The target was a DUF1579 domain-containing protein from Nocardia.

Target sequence: MRAAMNIVGVWEVRADSAPFAYHVMVFHADGTMLQSNPDHGNRVTSDSNGMGTWHANGSTVSGAFLEFTVDRTTPDSIRRGVVQFEFTLHDNEFHGSASAMFYDLDGTPRRGPLTTDLTGRRFDARTYPIPAASSL

Starting nanobody, numbered sequentially along its chain: QVQLVEYGGGSVQAGGYLRLSCVASGSISSFFRTGWYRQAPGKERELVASIFSSGFKIYADSVKGRFTISRDNAKNTVYLQMNSLKPEDTAVYYCAAKSFGPNFTEYWGQGTQVTVSS

Folding the sequences together gives this model.
């Protein structure tokens, strides 16, 4: 129970081998999770945000999220992306791996597995103090 | 199929040092985490140190400042430098590694004995 609650919250995430490495993840206590997909950094596909599930065993967190992608040059080419992840929590950081597989909507696998390191740092309202308005 | 083999175990007096090596039969770049665990008789296996493909390192509180984990990708080897050894460091030391997805497969070595006499 305490290990599961340690992942709950908002995380600044790097996926070093992704088309755009910076993401935000949110893990909820009910075993669901979200990942931002910053579409501007991907010149090849347009990707939805990811939505999925997680579970914990000790300091290990595992799960998967779903996204949909469209090739920017062939917009009828919708694919289902499934991203599996596993990482280790330590203090306010995590370190691990993610692996993506992409399917046609009929379930035919078309691309992957594609892997990346996955690292995260906990974010809350005080992580990046906002300076007084006159300082910008 | 990946195999991990530990080297460098042995007997040493308290205050001494040892360096353990873990050699992988395949590329260690296929693992996102590699580490050392130890098990003393009658005790549960415990993490000693881990190194992640990101370069991040974790140490057990009992070994911080005395042990250093490192890796050499060209030699497919992970090292544990053990300094200022104590009798309570006596255990079988195991190398373990976990592959990148999709399966996140965990591999274990057979272990090497470390004995520290007072």
């Amino acid at each position: 129970m305490r290990a599961a609650m340690n992942i709950v919250g908002v995380w600044e995430v790097r996926a070093d081998s992704a088309p755009f490495a910076y993401h935000v993840m949110v893990f909820h206590a009910d075993g669901t999770m979200l990942q931002s997909n910053p579409d501007h950094g991907n010149r090849v596909t347009s990707d939805s945000n990811g939505m999925g599930t997680w579970h914990a065993n000790g300091s290990t967190v595992s799960g998967a999220f779903l996204e949909f992608t469209v090739d920017r040059t062939t917009p009828d080419s919708i694919r289902r992306g499934v991203v599996q992840f596993e990482f280790t929590l330590h203090d306010n950081e995590f370190h691990g791996s993610a692996s993506a597989m992409f399917y046609d909507l009929d379930g035919t696998p078309r691309r992957g597995p594609l892997t990346t390191d996955l690292t995260g740092r906990r974010f809350d309202a005080r992580t990046y103090p906002i300076p007084a308005a006159s300082s910008l | 199929q990946v195999q991990l083999v530990e080297y460098g175990g042995g007997s040493v007096q308290a205050g001494g040092y040892l360096r353990l090596s873990c050699v992988a039969s395949g590329s260690i770049s296929s693992f996102f985490r590699t580490g050392w665990y130890r098990q003393a008789p009658g005790k549960e296996r415990e993490l000693v140190a881990s190194i992640f493909s990101s370069g991040f390192k974790i140490y057990a509180d009992s070994v911080k400042g005395r042990f250093t984990i490192s890796r050499d990708n060209a030699k497919n080897t992970v090292y544990l430098q053990m300094n200022s050894l104590k009798p309570e460091d006596t255990a079988v030391y195991y190398c373990a590694a976990k592959s990148f997805g999709p399966n996140f497969t965990e591999y274990w070595g057979q272990g090497t004995q470390v004995t520290v006499s007072s």

All structures and outcomes described here are computer predictions, and none was measured.

## Mutant 1: tyrosine at 52

The first mutation put tyrosine in place of Phe52, a CDR2 residue that lay against the target's Thr88 and His95. Computed binding went up, and this mutant became the reference.

Tyr52 kept both contacts, reached Phe87 and Gly96, and formed a hydrogen bond with Thr88. The nanobody also settled into a different position. Its Arg33 left Thr88 for a hydrogen bond to Thr60 and a salt bridge with Glu86, its Phe32 traded Gly96 for Glu86, and its Ser54 lost a hydrogen bond to His95. Adding a hydroxyl while preserving the ring probably suited this partly polar strand surface, although the rearrangement may have contributed as well.

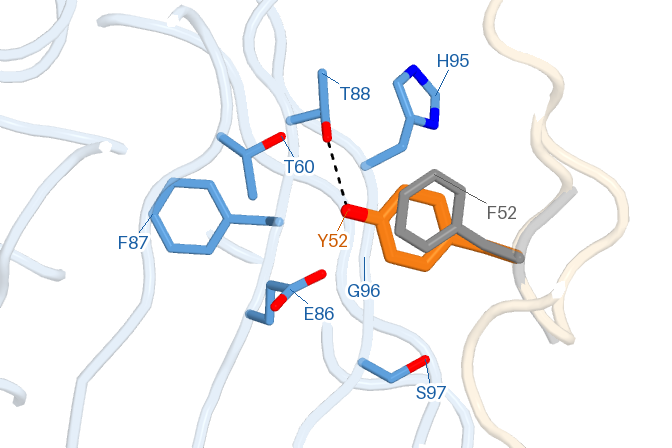
Tyrosine (orange) in place of Phe52 (gray), with the old binder laid onto the new pose and target residues, including Glu86, Phe87, Thr88 and His95, in blue. Only one of the repeated predictions is pictured each time, with dashes for its possible hydrogen bonds; only those that persist from model to model count as bonds in the text.

## Mutant 2: lysine at 33

Lysine was tried in place of Arg33, the CDR1 residue now bonded to the target's Thr60 and Glu86. The mutation was predicted to be harmless but brought no gain, so arginine stayed.

Lys33 preserved the salt bridge with Glu86 without the hydrogen bond to Thr60. This suggested that a positive charge on a long, flexible side chain mattered more than the extra hydrogen bonding that arginine offers.

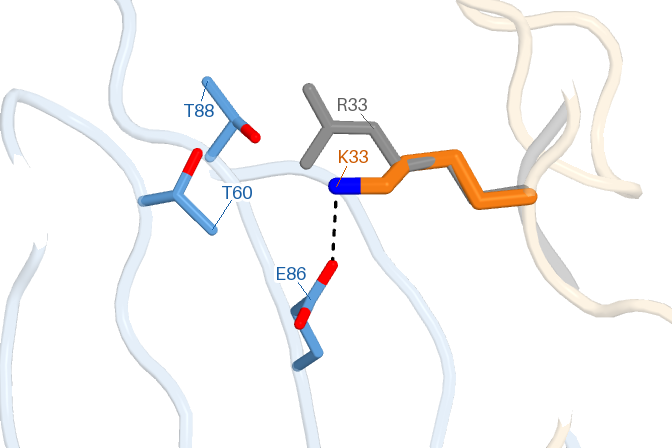
Lysine in place of Arg33, with the target's Thr60, Glu86 and Thr88.

## Mutant 3: isoleucine at 104

In CDR3, Phe104 rested on the target's Ser62 and Gln84. With isoleucine in its place, the modelled interface deteriorated sharply, and the mutation was dropped.

The mutant could not be placed reliably on the target, so its contacts were unknown. Both residues are hydrophobic, but a short, branched side chain may have been unable to cover the strand surface as a flat ring did.

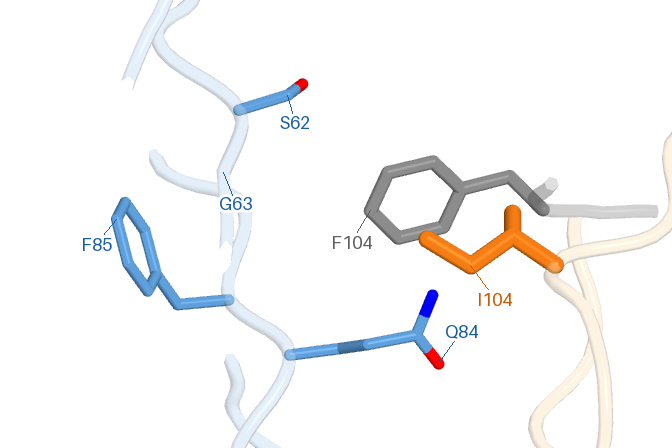
Isoleucine in place of Phe104, laid onto the reference pose, with the target's Ser62, Gly63, Gln84 and Phe85.

## Mutant 4: histidine at 52

Histidine was introduced in place of Tyr52, which spanned the target's Phe87, Thr88, His95 and Gly96 and hydrogen-bonded to Thr88. This mutant ranked far worse, and tyrosine was retained.

No dependable binding mode emerged. Histidine is aromatic and can form hydrogen bonds, but it is smaller and more polar than either phenylalanine or tyrosine. The site seemed to need the larger ring, with the hydroxyl as a useful addition.

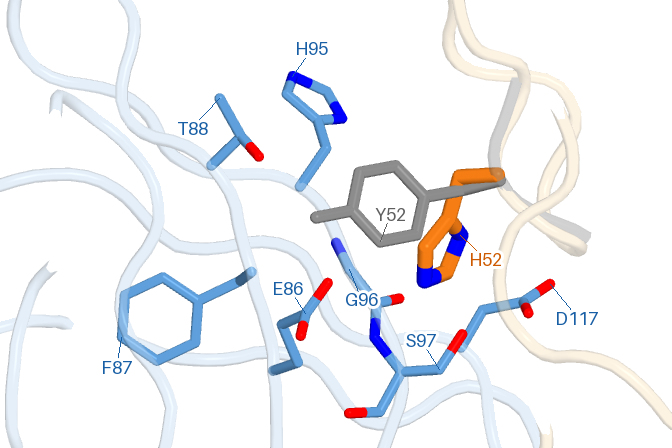
Histidine in place of Tyr52, laid onto the reference pose, with target residues including Phe87, Thr88, His95 and Gly96.

## Mutant 5: arginine at 53

Ser53 of CDR2 formed hydrogen bonds with the target's Ser97 and Asp117. Arginine in its place was predicted to destabilize the complex severely and was not kept.

The position of the nanobody became uncertain. A nearby aspartate might seem to invite a positive charge, but serine was already close enough to bond with it, and there was probably too little room for so long a side chain.

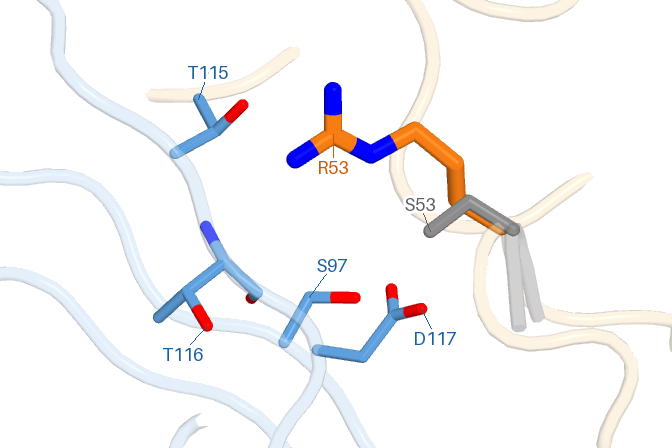
Arginine in place of Ser53, laid onto the reference pose, with the target's Ser97, Thr115, Thr116 and Asp117.

## Mutant 6: tyrosine at 56

The next mutant carried tyrosine in place of Phe56, a CDR2 ring that leaned on the target's His95. The modelled interface improved, and the new reference carried both Tyr52 and Tyr56.

Tyr56 still lay against His95, while the nanobody's Phe104 picked up a contact with the target's Phe85. No hydrogen bond appeared for the new hydroxyl, so the local contacts did not explain the gain. A small adjustment in overall fit was one possibility.

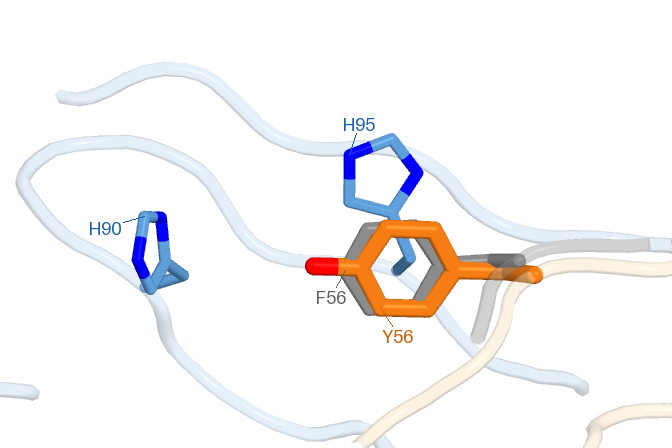
Tyrosine in place of Phe56, with the target's His90 and His95.

## Mutant 7: proline at 53

Proline was put in place of Ser53, which in this reference hydrogen-bonded to the target's Ser97. Computed binding went down, and serine remained.

Pro53 only grazed Ser97 and Asp117. The nanobody's Tyr52 gained a hydrogen bond to Glu86 but lost touch with Phe87, and its Phe32 came away from Ser97. Proline has no hydroxyl and constrains the backbone, so it may have disturbed the neighbouring rings as well as removing a polar contact.

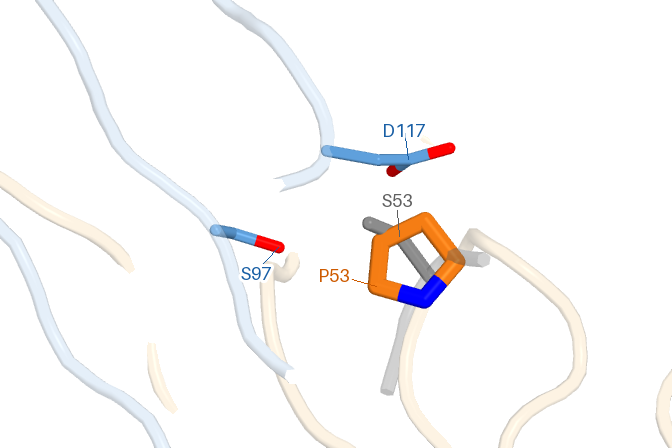
Proline in place of Ser53, with the target's Ser97 and Asp117.

## Mutant 8: leucine at 32

Phe32 of CDR1 lay across the target's Glu86 and Ser97. Leucine in its place was predicted to be very harmful, and the reference was unchanged.

Leu32 touched Glu86 but no longer Ser97. Elsewhere, the nanobody's Arg33 lost its hydrogen bond to Thr60, and its Phe104 parted from Phe85. The broad ring probably bridged the two target strands in a way that the smaller aliphatic group could not.

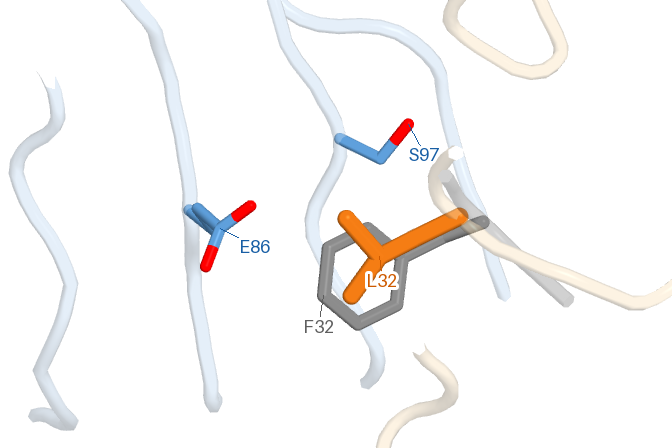
Leucine in place of Phe32, with the target's Glu86 and Ser97.

## Mutant 9: aspartate at 58

Aspartate was introduced in place of Ile58, which sat at the end of CDR2 against the target's Thr88. The mutation was predicted to stabilize the complex, and it joined Tyr52 and Tyr56 in the reference.

Asp58 maintained the contact with Thr88 but formed no salt bridge or hydrogen bond with the target, and the nanobody's Ser53 lost its bond to Ser97. These contacts did not account for the improvement. A polar group may simply have been better suited to a partly exposed position.

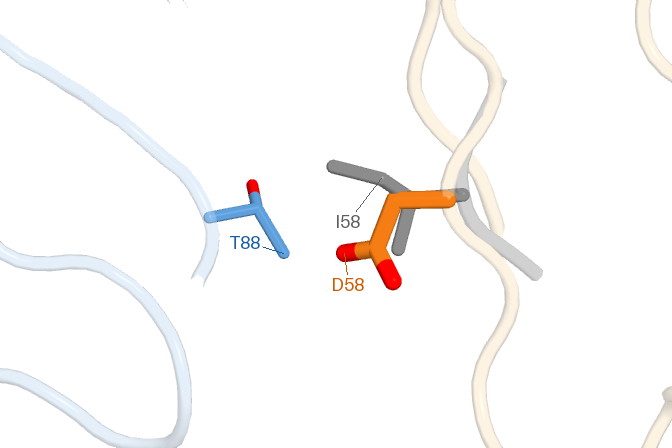
Aspartate in place of Ile58, with the target's Thr88.

## Mutant 10: tyrosine at 33

By this stage, Arg33 hydrogen-bonded to the target's Thr60 and Thr88 and paired with Glu86. With tyrosine in its place, computed binding fell steeply, and arginine was kept.

The prediction gave no trustworthy arrangement of the two proteins. Since lysine had been tolerated, the likeliest cause was the loss of the positive charge facing Glu86, although a rigid ring may also have fitted poorly.

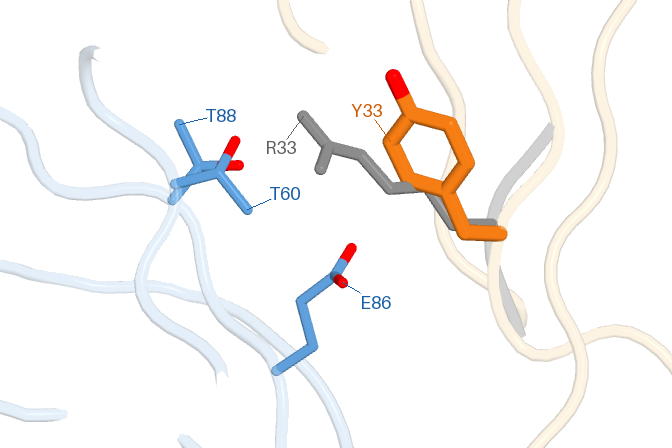
Tyrosine in place of Arg33, with the target's Thr60, Glu86 and Thr88.

## Mutant 11: tyrosine at 100

Tyrosine was tried in place of Phe100, a CDR3 residue nestled among the target's Gln84, Phe85, Ser97, Ala98 and Ser99. The mutant ranked far below the reference and was discarded.

Tyr100 lay instead against Ser97, Thr115 and Asp117, forming a hydrogen bond with the last, and the whole nanobody moved. Its Phe32, Tyr52 and Ser53 gained contacts with Gly96, His95 and Asp117, respectively, but Phe32 left Glu86, and Arg33 lost both Thr60 and its salt bridge. The original site probably could not accommodate a hydroxyl, and the new hydrogen bond apparently did not repay the cost of moving.

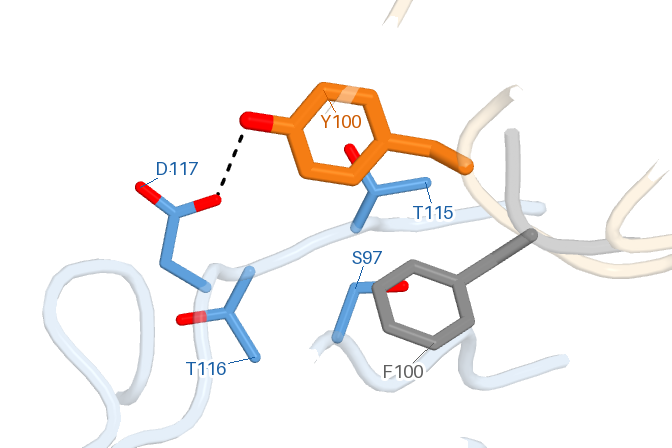
Tyrosine in place of Phe100, with the old binder laid onto the new pose, beside the target's Ser97, Thr115, Thr116 and Asp117.

## Mutant 12: arginine at 101

Gly101 of CDR3 used its backbone to hydrogen-bond with the target's Gln84. Arginine in its place was predicted to be strongly destabilizing, so glycine stayed.

The mutant had no well-defined placement on the target. Glycine permits close approach and backbone angles that other residues disfavor, and a large side chain could have interfered with either.

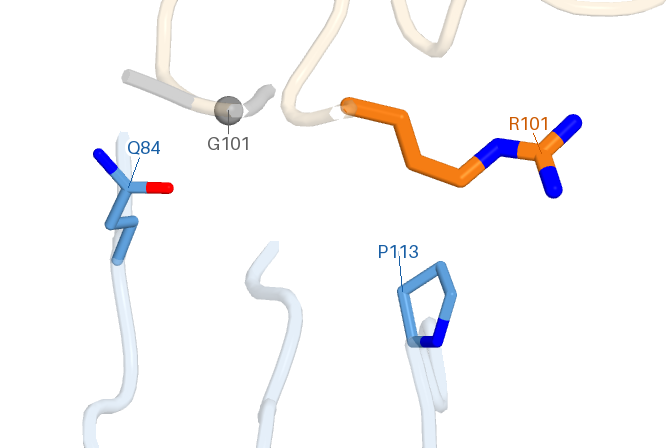
Arginine in place of Gly101, with the target's Gln84 and Pro113.

## Mutant 13: valine at 101

Valine was then put in place of Gly101, the same backbone partner of the target's Gln84. The modelled interface deteriorated, though less than with arginine, and the mutation was rejected.

Val101 touched the target's Pro113, but the backbone hydrogen bond was gone. Taken together, the two substitutions suggested that this part of the loop fitted best with no side chain at all.

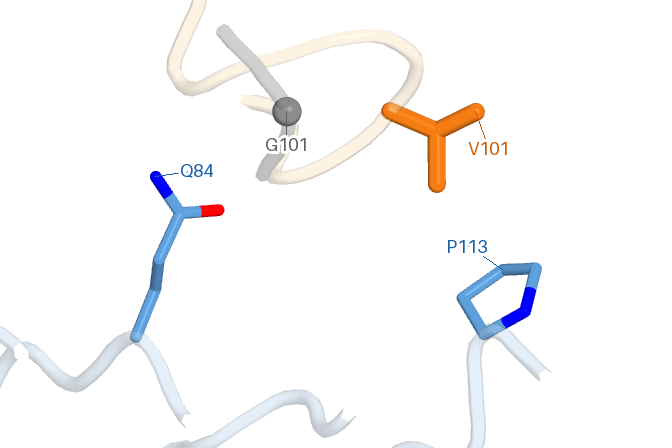
Valine in place of Gly101, with the target's Gln84 and Pro113.

## Mutant 14: leucine at 32 with Asp58

Leucine in place of Phe32 was tested again, now in the reference containing Asp58, where the ring still touched the target's Glu86 and Ser97. Computed binding went down, less steeply than before, and phenylalanine was retained.

Leu32 again reached only Glu86. This time the nanobody's Tyr52 gained a contact with Glu86 and its Ser53 recovered the hydrogen bond to Ser97, which may have cushioned the loss. The size of the penalty thus appeared to depend on the surrounding sequence.

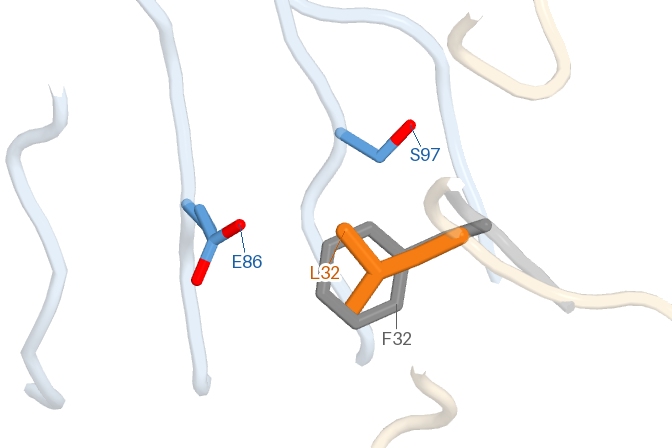
Leucine in place of Phe32 in the Asp58 reference, with the target's Glu86 and Ser97.

## Mutant 15: asparagine at 32

Another mutant had asparagine in place of Phe32, whose ring covered the target's Glu86 and Ser97. It ranked much worse and was not carried forward.

No convincing complex was predicted. Although both target residues are polar, a small amide evidently served less well than a ring. As with leucine, the probable shortfall was in the surface covered, here compounded by a loss of hydrophobicity.

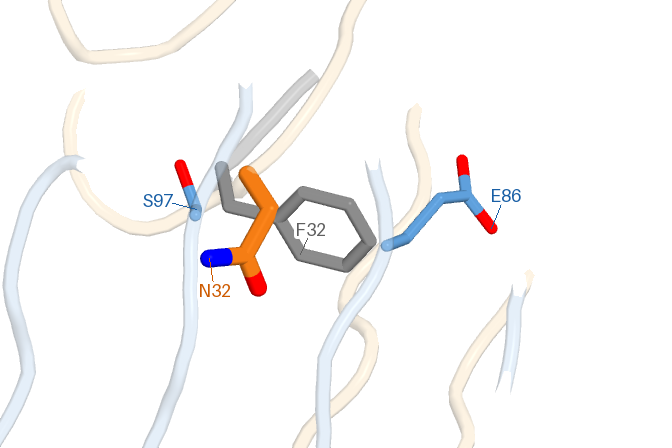
Asparagine in place of Phe32, laid onto the reference pose, with the target's Glu86 and Ser97.

## Mutant 16: threonine at 54

Threonine was introduced in place of Ser54, a CDR2 residue touching the target's Asp117. The mutation was predicted to be highly harmful, and serine stayed.

Thr54 still met Asp117, but the nanobody sat differently. Its Tyr52 left Phe87, gaining a contact with His95 and a hydrogen bond to His90, and its Phe32 reached Gly96. Its Arg33 lost the bond to Thr60 and the salt bridge with Glu86, as in the Tyr100 mutant. In a tight spot, one extra methyl group may have been enough to displace the interface.

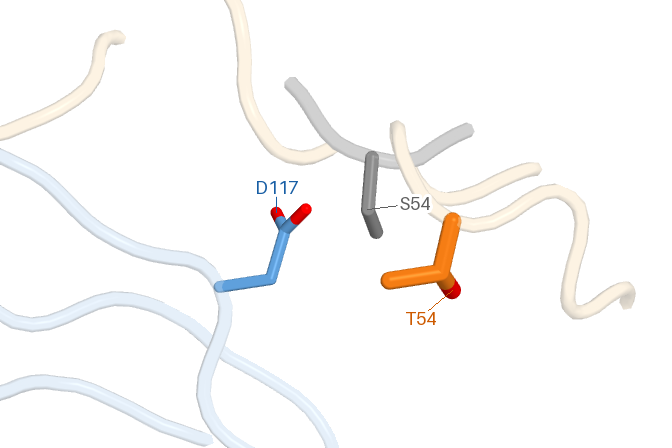
Threonine in place of Ser54, with the target's Asp117.

## Mutant 17: serine at 58

Serine was tried in place of Asp58, which lay against the target's Thr88. Computed binding dropped sharply, and aspartate was kept.

Ser58 made no lasting contact with the target. Isoleucine and aspartate had both reached Thr88, so serine was probably too short, and polarity alone did not suffice. The negative charge may also have mattered, although no charged partner for it was identified on the target.

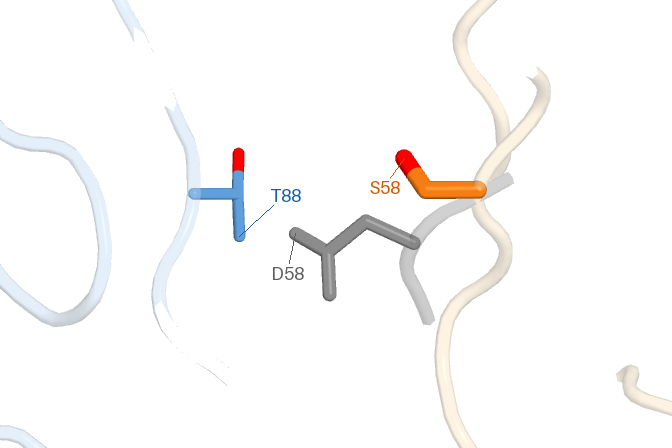
Serine in place of Asp58, with the target's Thr88.

## The final design and what the target favors

The best design was mutant 9, with tyrosine in place of Phe52, tyrosine in place of Phe56 and aspartate in place of Ile58. It ranked far better than the starting nanobody, and its interface was predicted with confidence.

Final sequence: QVQLVEYGGGSVQAGGYLRLSCVASGSISSFFRTGWYRQAPGKERELVASIYSSGYKDYADSVKGRFTISRDNAKNTVYLQMNSLKPEDTAVYYCAAKSFGPNFTEYWGQGTQVTVSS

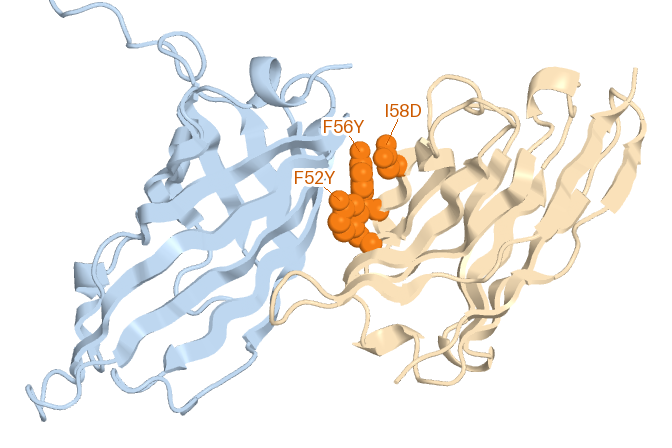
The final complex, with the target in pale blue, the nanobody in pale orange and the side chains that differ from the start as orange spheres.

The predictions favored a binder that laid aromatic rings across the target's strands. Phenylalanine suited binder position 32 over Glu86 and Ser97, position 100 between Gln84–Phe85 and Ser97–Ser99, and position 104 over Gln84 and Phe85. Tyrosine suited position 52, where it bonded to Thr88, and position 56 beside His95. The target's Glu86 called for a positive partner at binder position 33, either arginine or lysine. The nanobody's Lys98 also formed a salt bridge with Glu86, but was never varied.

Elsewhere in the binder, the predictions favored serine at 53 and 54, glycine at 101 for its backbone bond to Gln84, and aspartate at 58, within reach of Thr88. They argued against shrinking the rings at 32, 52 and 104, adding a hydroxyl at 100, enlarging the small loop residues or shortening the side chain at 58. Above all, they disfavored mutations that cost position 33 its pairing with Glu86, even when new contacts appeared in exchange.